Target, Peptidase M15A from Hyphomicrobiales: MTLASAPGLARLAPNGLKVQRQTVDVACLKPELVTVLKTMERHFRRPVMVTSGYRSPSYNRKVNGARRSLHMICAAADIQIDGVSKWEIARFARSMPRRGGVGTYCHTTSVHVDVGPERDWNWRCKG

Starting antibody Fv, each chain numbered sequentially: VH: QVQLVQSGAEVKKPGASVKVSCKASGYTFTDYNIHWVRQAPGQGLEWMGYILPLVSYAKYHQNFKDRVTMTRDTSISTAYMELSRLRSDDTAVYYCAREPSSGEYPLYFAYWGQGTTVTVSS VL: DIVMSQSPSSLSASVGDRVTITCKSSQSLYFSLLKKNNLAWYQQKPGKSPKLLIYWASTRASGVPDRFSGSGSGTDFTLTISSLQPEDFATYYCQQYYSLYTFGQGTKLEIK

Predicted structure:
């Protein structure tokens, strides 16, 4: 999976989440997921920036997402926190009560956090 | 071909520890979780936990969390399960297992090691 | 933990018989995103490691003969062997992978 991102102006969505770009859709994110992300903001004392929120089926295919990704039902977000490594983000996410899935990406600094079944995984670098 | 080859049988006394190894081949070791499952004589299968080898993060079943440690050595593509303060009811065959793929969803176990018999007796 | 209950605990049957083993979970295993049930079946012969037979409740794993089929949804699942062969003597386990992992206690199948 390739999550290409360019520098851009961070924006606050109506639910108070910071998004990396205008096209990052966080409007439908499930309340449980928003609560998880807000809890992470309190822990790190920094805004959580969503780099990928809702993905339509066609867009998910275009970015080589999992065929039945939780992003497609507003249940997952890829996030970054400025000044916090993806490993620290993932470690905290794994420690949260009743947490869902936590995934890392080999070639980006984003962490996948969802409210689906508990699961840990890493998206590998090809080669 | 994916292969998981485990260390040999062990005989231990109560109170000791055992460390079972699982050497992986035929795939990129750090891309997939390694699960541990045990089976007491005449009994069913019991999931113990898994390790995420890339970062050495382990998730343990509550029944084992106080006594089990799962580790790995990525340089030799090997996962380890160590069980401490052994009791006679820890006598079992211990298996390592791998899912068919990595991703967002929990998956079943497509690949299994041959098993390691651990006998705990005084 | 999601509890998995199998029945019967053991059974005897003759070559050629149709055999049915059931598995019941304490919670639904239906994963709505995938429209699939997170249920697998394994075969284990004496002295050997388990072998995957069925996943997603009804999908046969590669190399598994057509006589093995899985069915069911939600909390109730069935493994069927349509024409029992001598090599089918084994213990069979169901497994949920919806919330972590739990196995049924097993069903020992003996060939008369």

All structures and binding effects here are computed, and would need experiments to confirm them.

## Variant 1: VH G103->S

VH G103 in CDR-H3 hydrogen-bonds to target R119 through its backbone. With serine, computed binding goes down sharply, and the starting design remains the incumbent. No reliable pose emerges; the loop may need glycine's small size or backbone freedom.

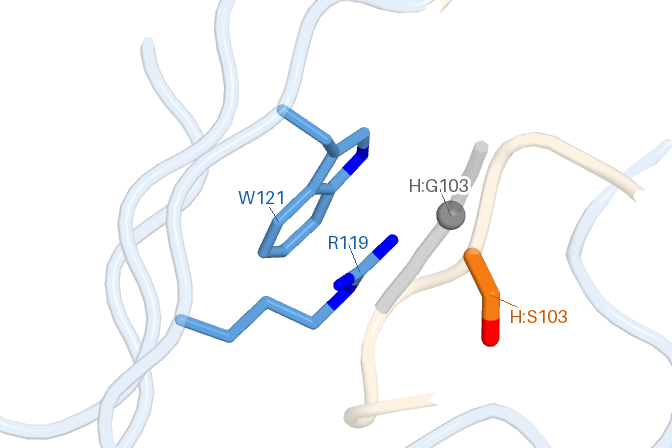
VH G103->S near target R119 and W121, with the old side chain gray, the new one orange and target residues blue. In every panel, a dashed line is a polar contact in that particular model; only those that persist from model to model count as bonds in the text.

## Variant 2: VL L34->R

VL L34 in CDR-L1 lies against target R68. The variant ranks far worse and is dropped. Its placement is uncertain, but repulsion between the two arginines is a plausible cause.

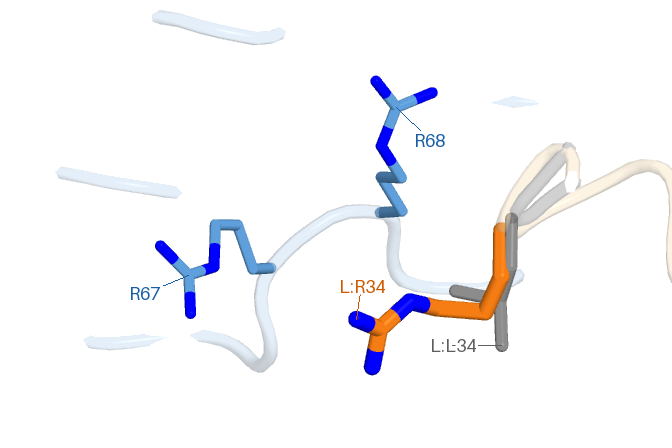
VL L34->R beside target R67 and R68.

## Variant 3: VL N38->F

VL N38, also in CDR-L1, has no consistent target contact. Computed binding goes up, making this the incumbent. VL F38 rests against target P117, and VL Y98 now meets the same proline. Aromatic faces suit a proline ring, so added nonpolar contact probably explains the gain.

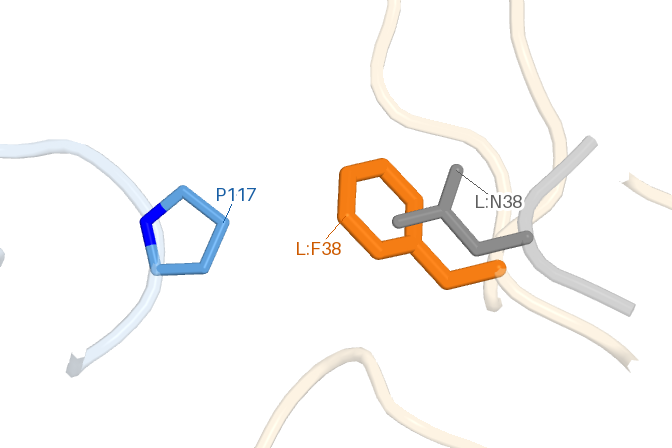
VL N38->F with target P117.

## Variant 4: VH P106->L

VH P106 in CDR-H3 touches target P117 and R119. Leucine ranks far worse than the incumbent and is not kept. The complex cannot be modelled with confidence. Leucine is also nonpolar, so the missing property may be proline's compact shape or its restraint on the backbone.

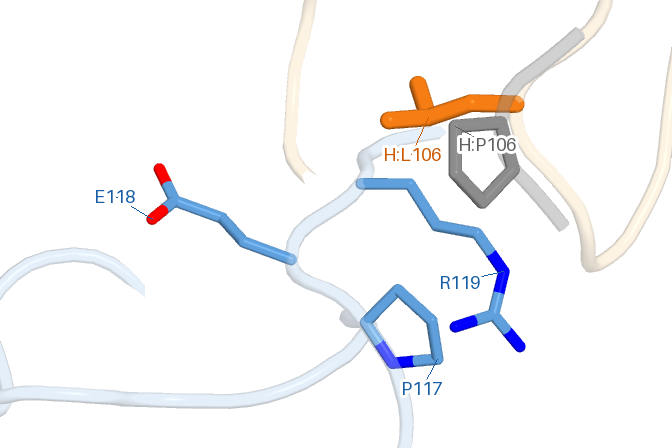
VH P106->L near target P117, E118 and R119.

## Variant 5: VH P106->E

Glutamate replaces the same proline beside target P117 and R119. Computed binding goes down, so proline stays. VH E106 forms a salt bridge with target R67, and neighboring residues gain contacts, but VH E104 loses target S69 and VH E99 loses target R119. The loop seems to rearrange without proline, with the new ion pair perhaps offsetting part of the cost.

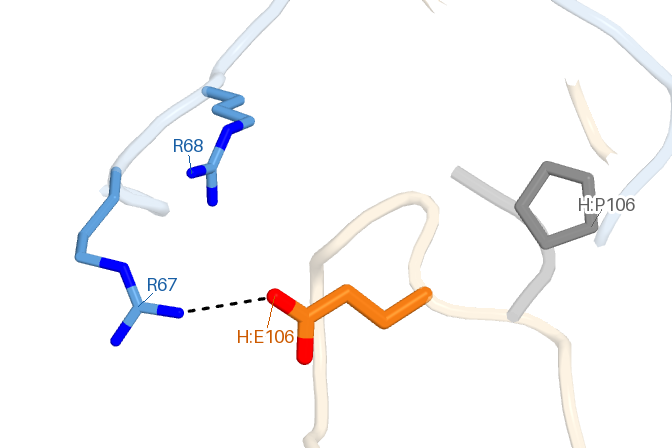
VH P106->E near target R67 and R68, with the old binder overlaid on the new pose.

## Variant 6: VH E104->I + VH Y105->P + VL F31->W

VH E104 hydrogen-bonds to target S69 and the L70 backbone while touching H112 and W121. VH Y105 hydrogen-bonds with target R68 and R119, and VL F31 contacts target L70 and P117. Together the substitutions rank far worse, and none is kept. No dependable pose results. Lost hydrogen bonds or a kinked CDR-H3 could be responsible, but the effects cannot be separated.

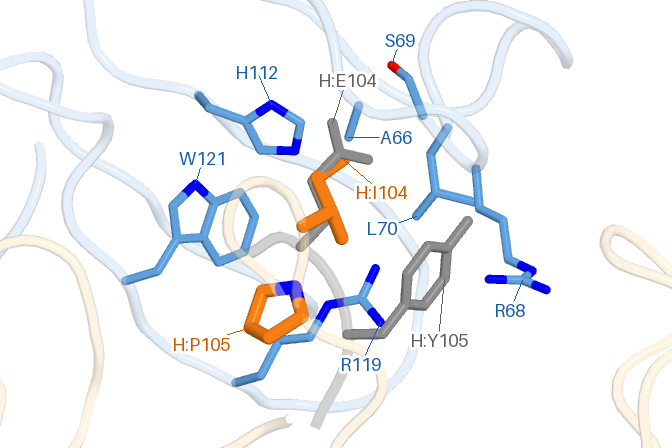
VH E104->I + VH Y105->P among target R68, S69, L70, H112, R119 and W121.

## Variant 7: VH E99->N

VH E99 in CDR-H3 forms a salt bridge with target R119. Computed binding goes up by a large margin, and the substitution joins VL F38 in the incumbent.

VH N99 makes no lasting target contact itself. Instead, target R119 trades its hydrogen bonds with the VH G103 and Y105 backbones for a salt bridge and a backbone hydrogen bond with VH E104. Removing one acid may free the arginine to pair with a better-placed one.

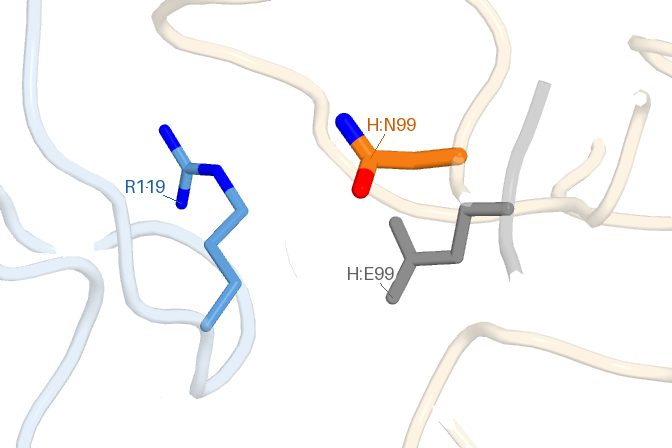
VH E99->N with target R119.

## Variant 8: VH P106->R

In the incumbent, VH P106 sits against target R119 and W121. Arginine ranks far worse and is discarded. It finds no stable partner, VH E104 again loses target S69, and VH D31 loses a hydrogen bond to the target C125 backbone. Nonpolar, acidic and basic replacements all rank below proline, suggesting that its ring sets the loop's shape.

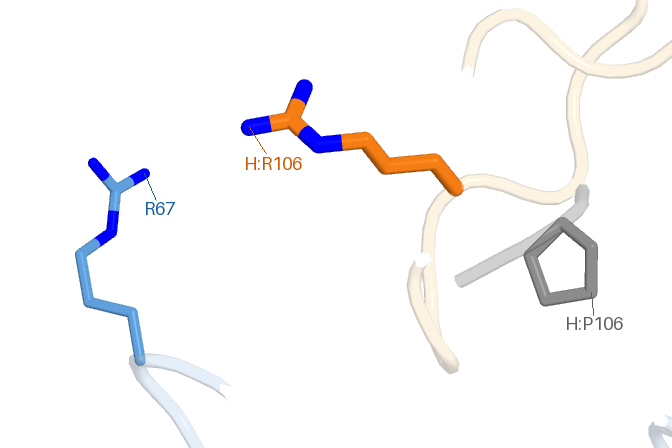
VH P106->R near target R67, with the old binder overlaid on the new pose.

## Variant 9: VH Y57->V + VH S102->G + VH Y105->L

VH Y57 in CDR-H2 touches target R94 and D120 and hydrogen-bonds to R99. VH S102 grazes target W123. VH Y105 contacts target A66, R68 and R119, hydrogen-bonding to the R68 backbone. The variant ranks better, and all three substitutions enter the incumbent.

VH V57 retains target R94, VH L105 retains target R68, and VH G102 still only skims target W123. In CDR-H1, VH T28, T30 and D31 gain contacts with target C125, N122 and W123, respectively, although the salt bridge from VH E104 to target R119 disappears. Smaller residues may let CDR-H1 settle closer, but no single substitution can be credited.

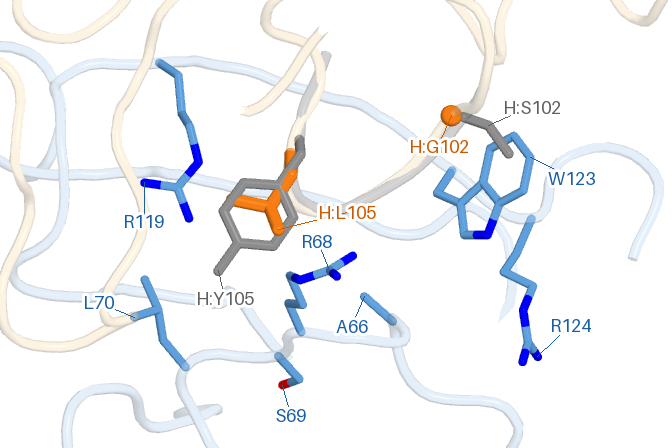
VH Y105->L + VH S102->G near target A66, R68, R119 and W123.

## Variant 10: VH G102->I

VH G102 has only marginal contact with target W123. Isoleucine sends computed binding far down, so glycine stays. The new side chain reaches target W121 and W123, but the CDR-H1 contacts just gained are lost. Its bulk probably holds that loop away from the target.

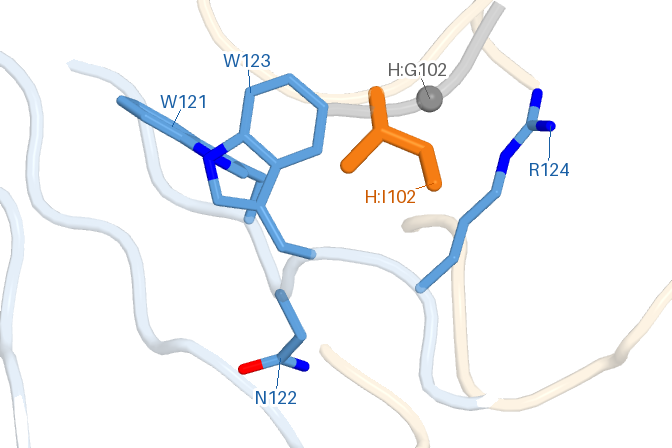
VH G102->I beside target W121, N122, W123 and R124.

## Variant 11: VL Y98->V

VL Y98 in CDR-L3 now only brushes target P117. Computed binding is essentially unchanged, and the incumbent keeps tyrosine. Valine makes similarly faint contact, suggesting that this aromatic ring contributes little.

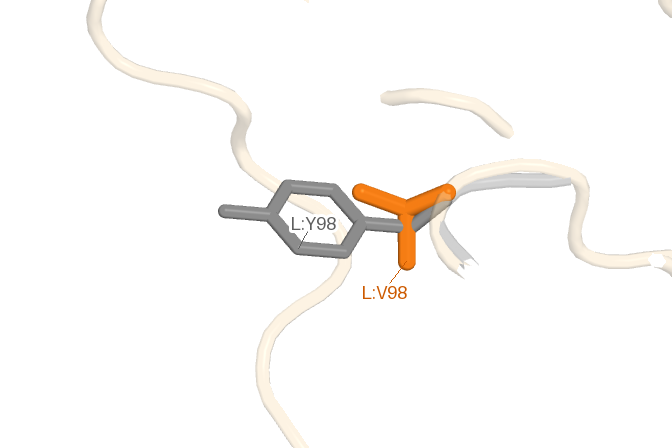
VL Y98->V, with no target residue close enough to draw.

## Variant 12: VH E104->M + VH L105->P + VL L100->S

VH E104 hydrogen-bonds with target S69, L70 and R119. VH L105 leans on target R68, and VL L100 just reaches target E118. This combination ranks far worse and is dropped. It yields no trustworthy pose. Like variant 6, it removes the glutamate and puts proline next door, so either shared change could be at fault.

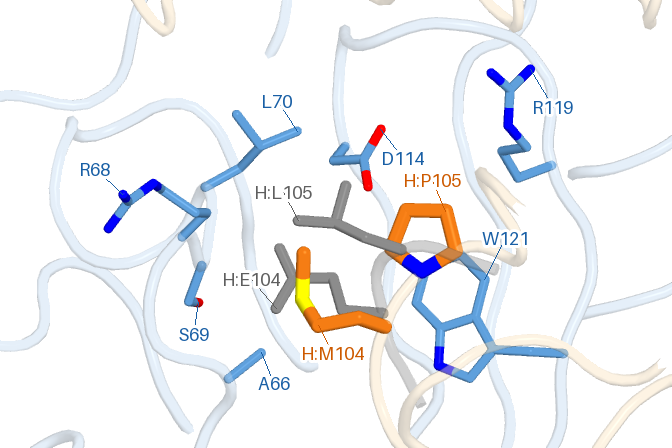
VH E104->M + VH L105->P among target R68, S69, L70, D114, R119 and W121.

## Variant 13: VH Y50->R

VH Y50 in CDR-H2 lies against target D120 and hydrogen-bonds to it. Computed binding goes down, leaving the incumbent in place. VH R50 forms a salt bridge with target D120 but also approaches target R99, and VH V57 loses target R94. Repulsion from the nearby positive charge may outweigh the new pairing.

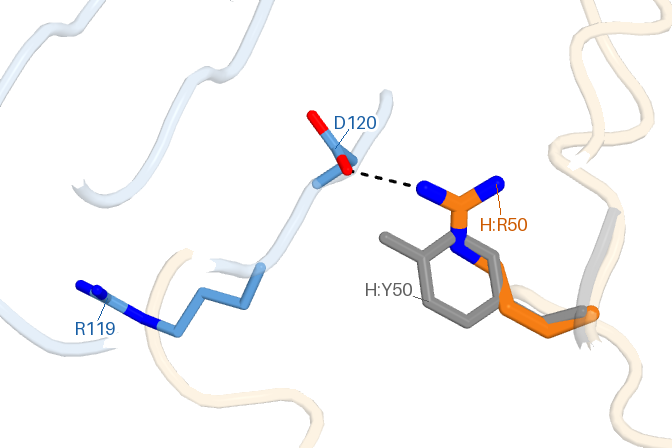
VH Y50->R with target R119 and D120.

## Variant 14: VH L52->Q + VH V57->Y + VL F38->W

VH L52 contacts target D120 and W121, VH V57 meets target R94, and VL F38 covers target P117. The variant ranks far worse and is not carried forward.

VH Q52 touches target W121 and N122, VH Y57 adds target D120, and VL W38 adds target R119. Meanwhile, VH P106 loses target W121 and VH L107 loses target R119. Tryptophan may crowd CDR-H3, or glutamine may suit the aromatic surface less well than leucine; neither effect is isolated.

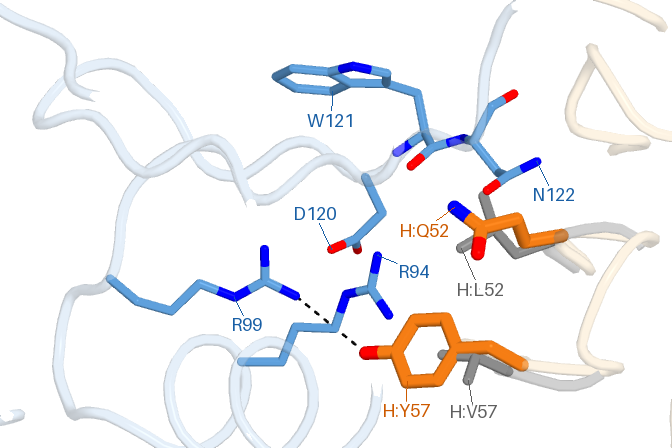
VH L52->Q + VH V57->Y near target R94, R99, D120, W121 and N122.

## Variant 15: VH E104->R

VH E104 sits among target A66, S69, H112 and W121, hydrogen-bonding with S69, L70 and R119 close to the acidic D114. Computed binding goes down steeply, and glutamate stays. VH R104 touches target W121 and W123 but makes none of those hydrogen bonds, and VH L105 loses target R68. The glutamate's polar network apparently matters more than relieving its repulsion with target D114.

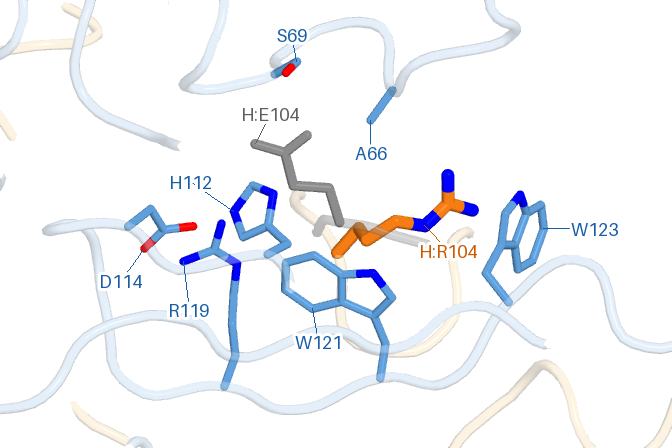
VH E104->R among target S69, H112, D114, R119, W121 and W123.

## The final incumbent

Variant 9 is the overall best and ranks far better than the start in computed binding. It carries VH Y57->V + VH E99->N + VH S102->G + VH Y105->L + VL N38->F.

Final sequence: VH: QVQLVQSGAEVKKPGASVKVSCKASGYTFTDYNIHWVRQAPGQGLEWMGYILPLVSVAKYHQNFKDRVTMTRDTSISTAYMELSRLRSDDTAVYYCARNPSGGELPLYFAYWGQGTTVTVSS VL: DIVMSQSPSSLSASVGDRVTITCKSSQSLYFSLLKKNFLAWYQQKPGKSPKLLIYWASTRASGVPDRFSGSGSGTDFTLTISSLQPEDFATYYCQQYYSLYTFGQGTKLEIK

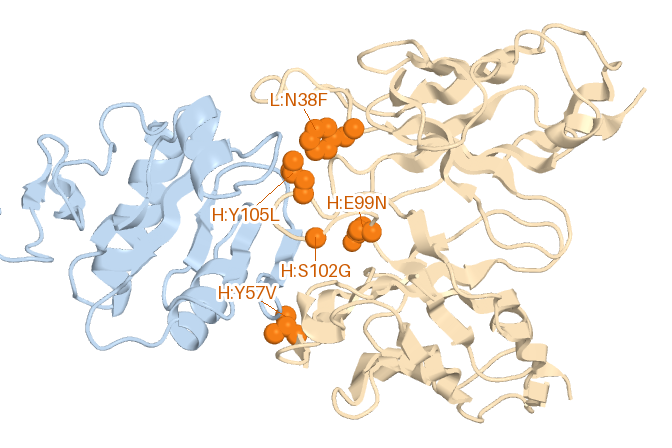
The final complex, with the target pale blue, the binder pale orange and side chains that differ from the start as orange spheres.

## What the predictions favor

The modelled interface follows target P117 through C125 and the neighboring patch from R68 to I73. In CDR-H3, the predictions favor glutamate at VH 104 for hydrogen bonds to target S69 and L70, framed by glycines at VH 102 and 103 and proline at VH 106. Neutral asparagine is preferred to glutamate at VH 99.

Around that loop, they favor phenylalanine at VL 38 against target P117, tyrosine at VH 50 against target D120, and leucine at VL 34 beside target R68. The best model also places nonpolar VH L52, L54 and V55 on target W121 or W87, and CDR-H1 along target N122 to C125. The smaller side chains at VH 57 and 105 are supported only as part of a combination.

The predictions disfavor bulk at VH 102, replacing VH G103 or P106, and arginine at VH 50, VH 104 or VL 34 against this arginine-rich surface. Proline at VH 105 is suspect, though never tried alone. A new salt bridge or nonpolar contact is not expected to help if it unseats the surrounding loops.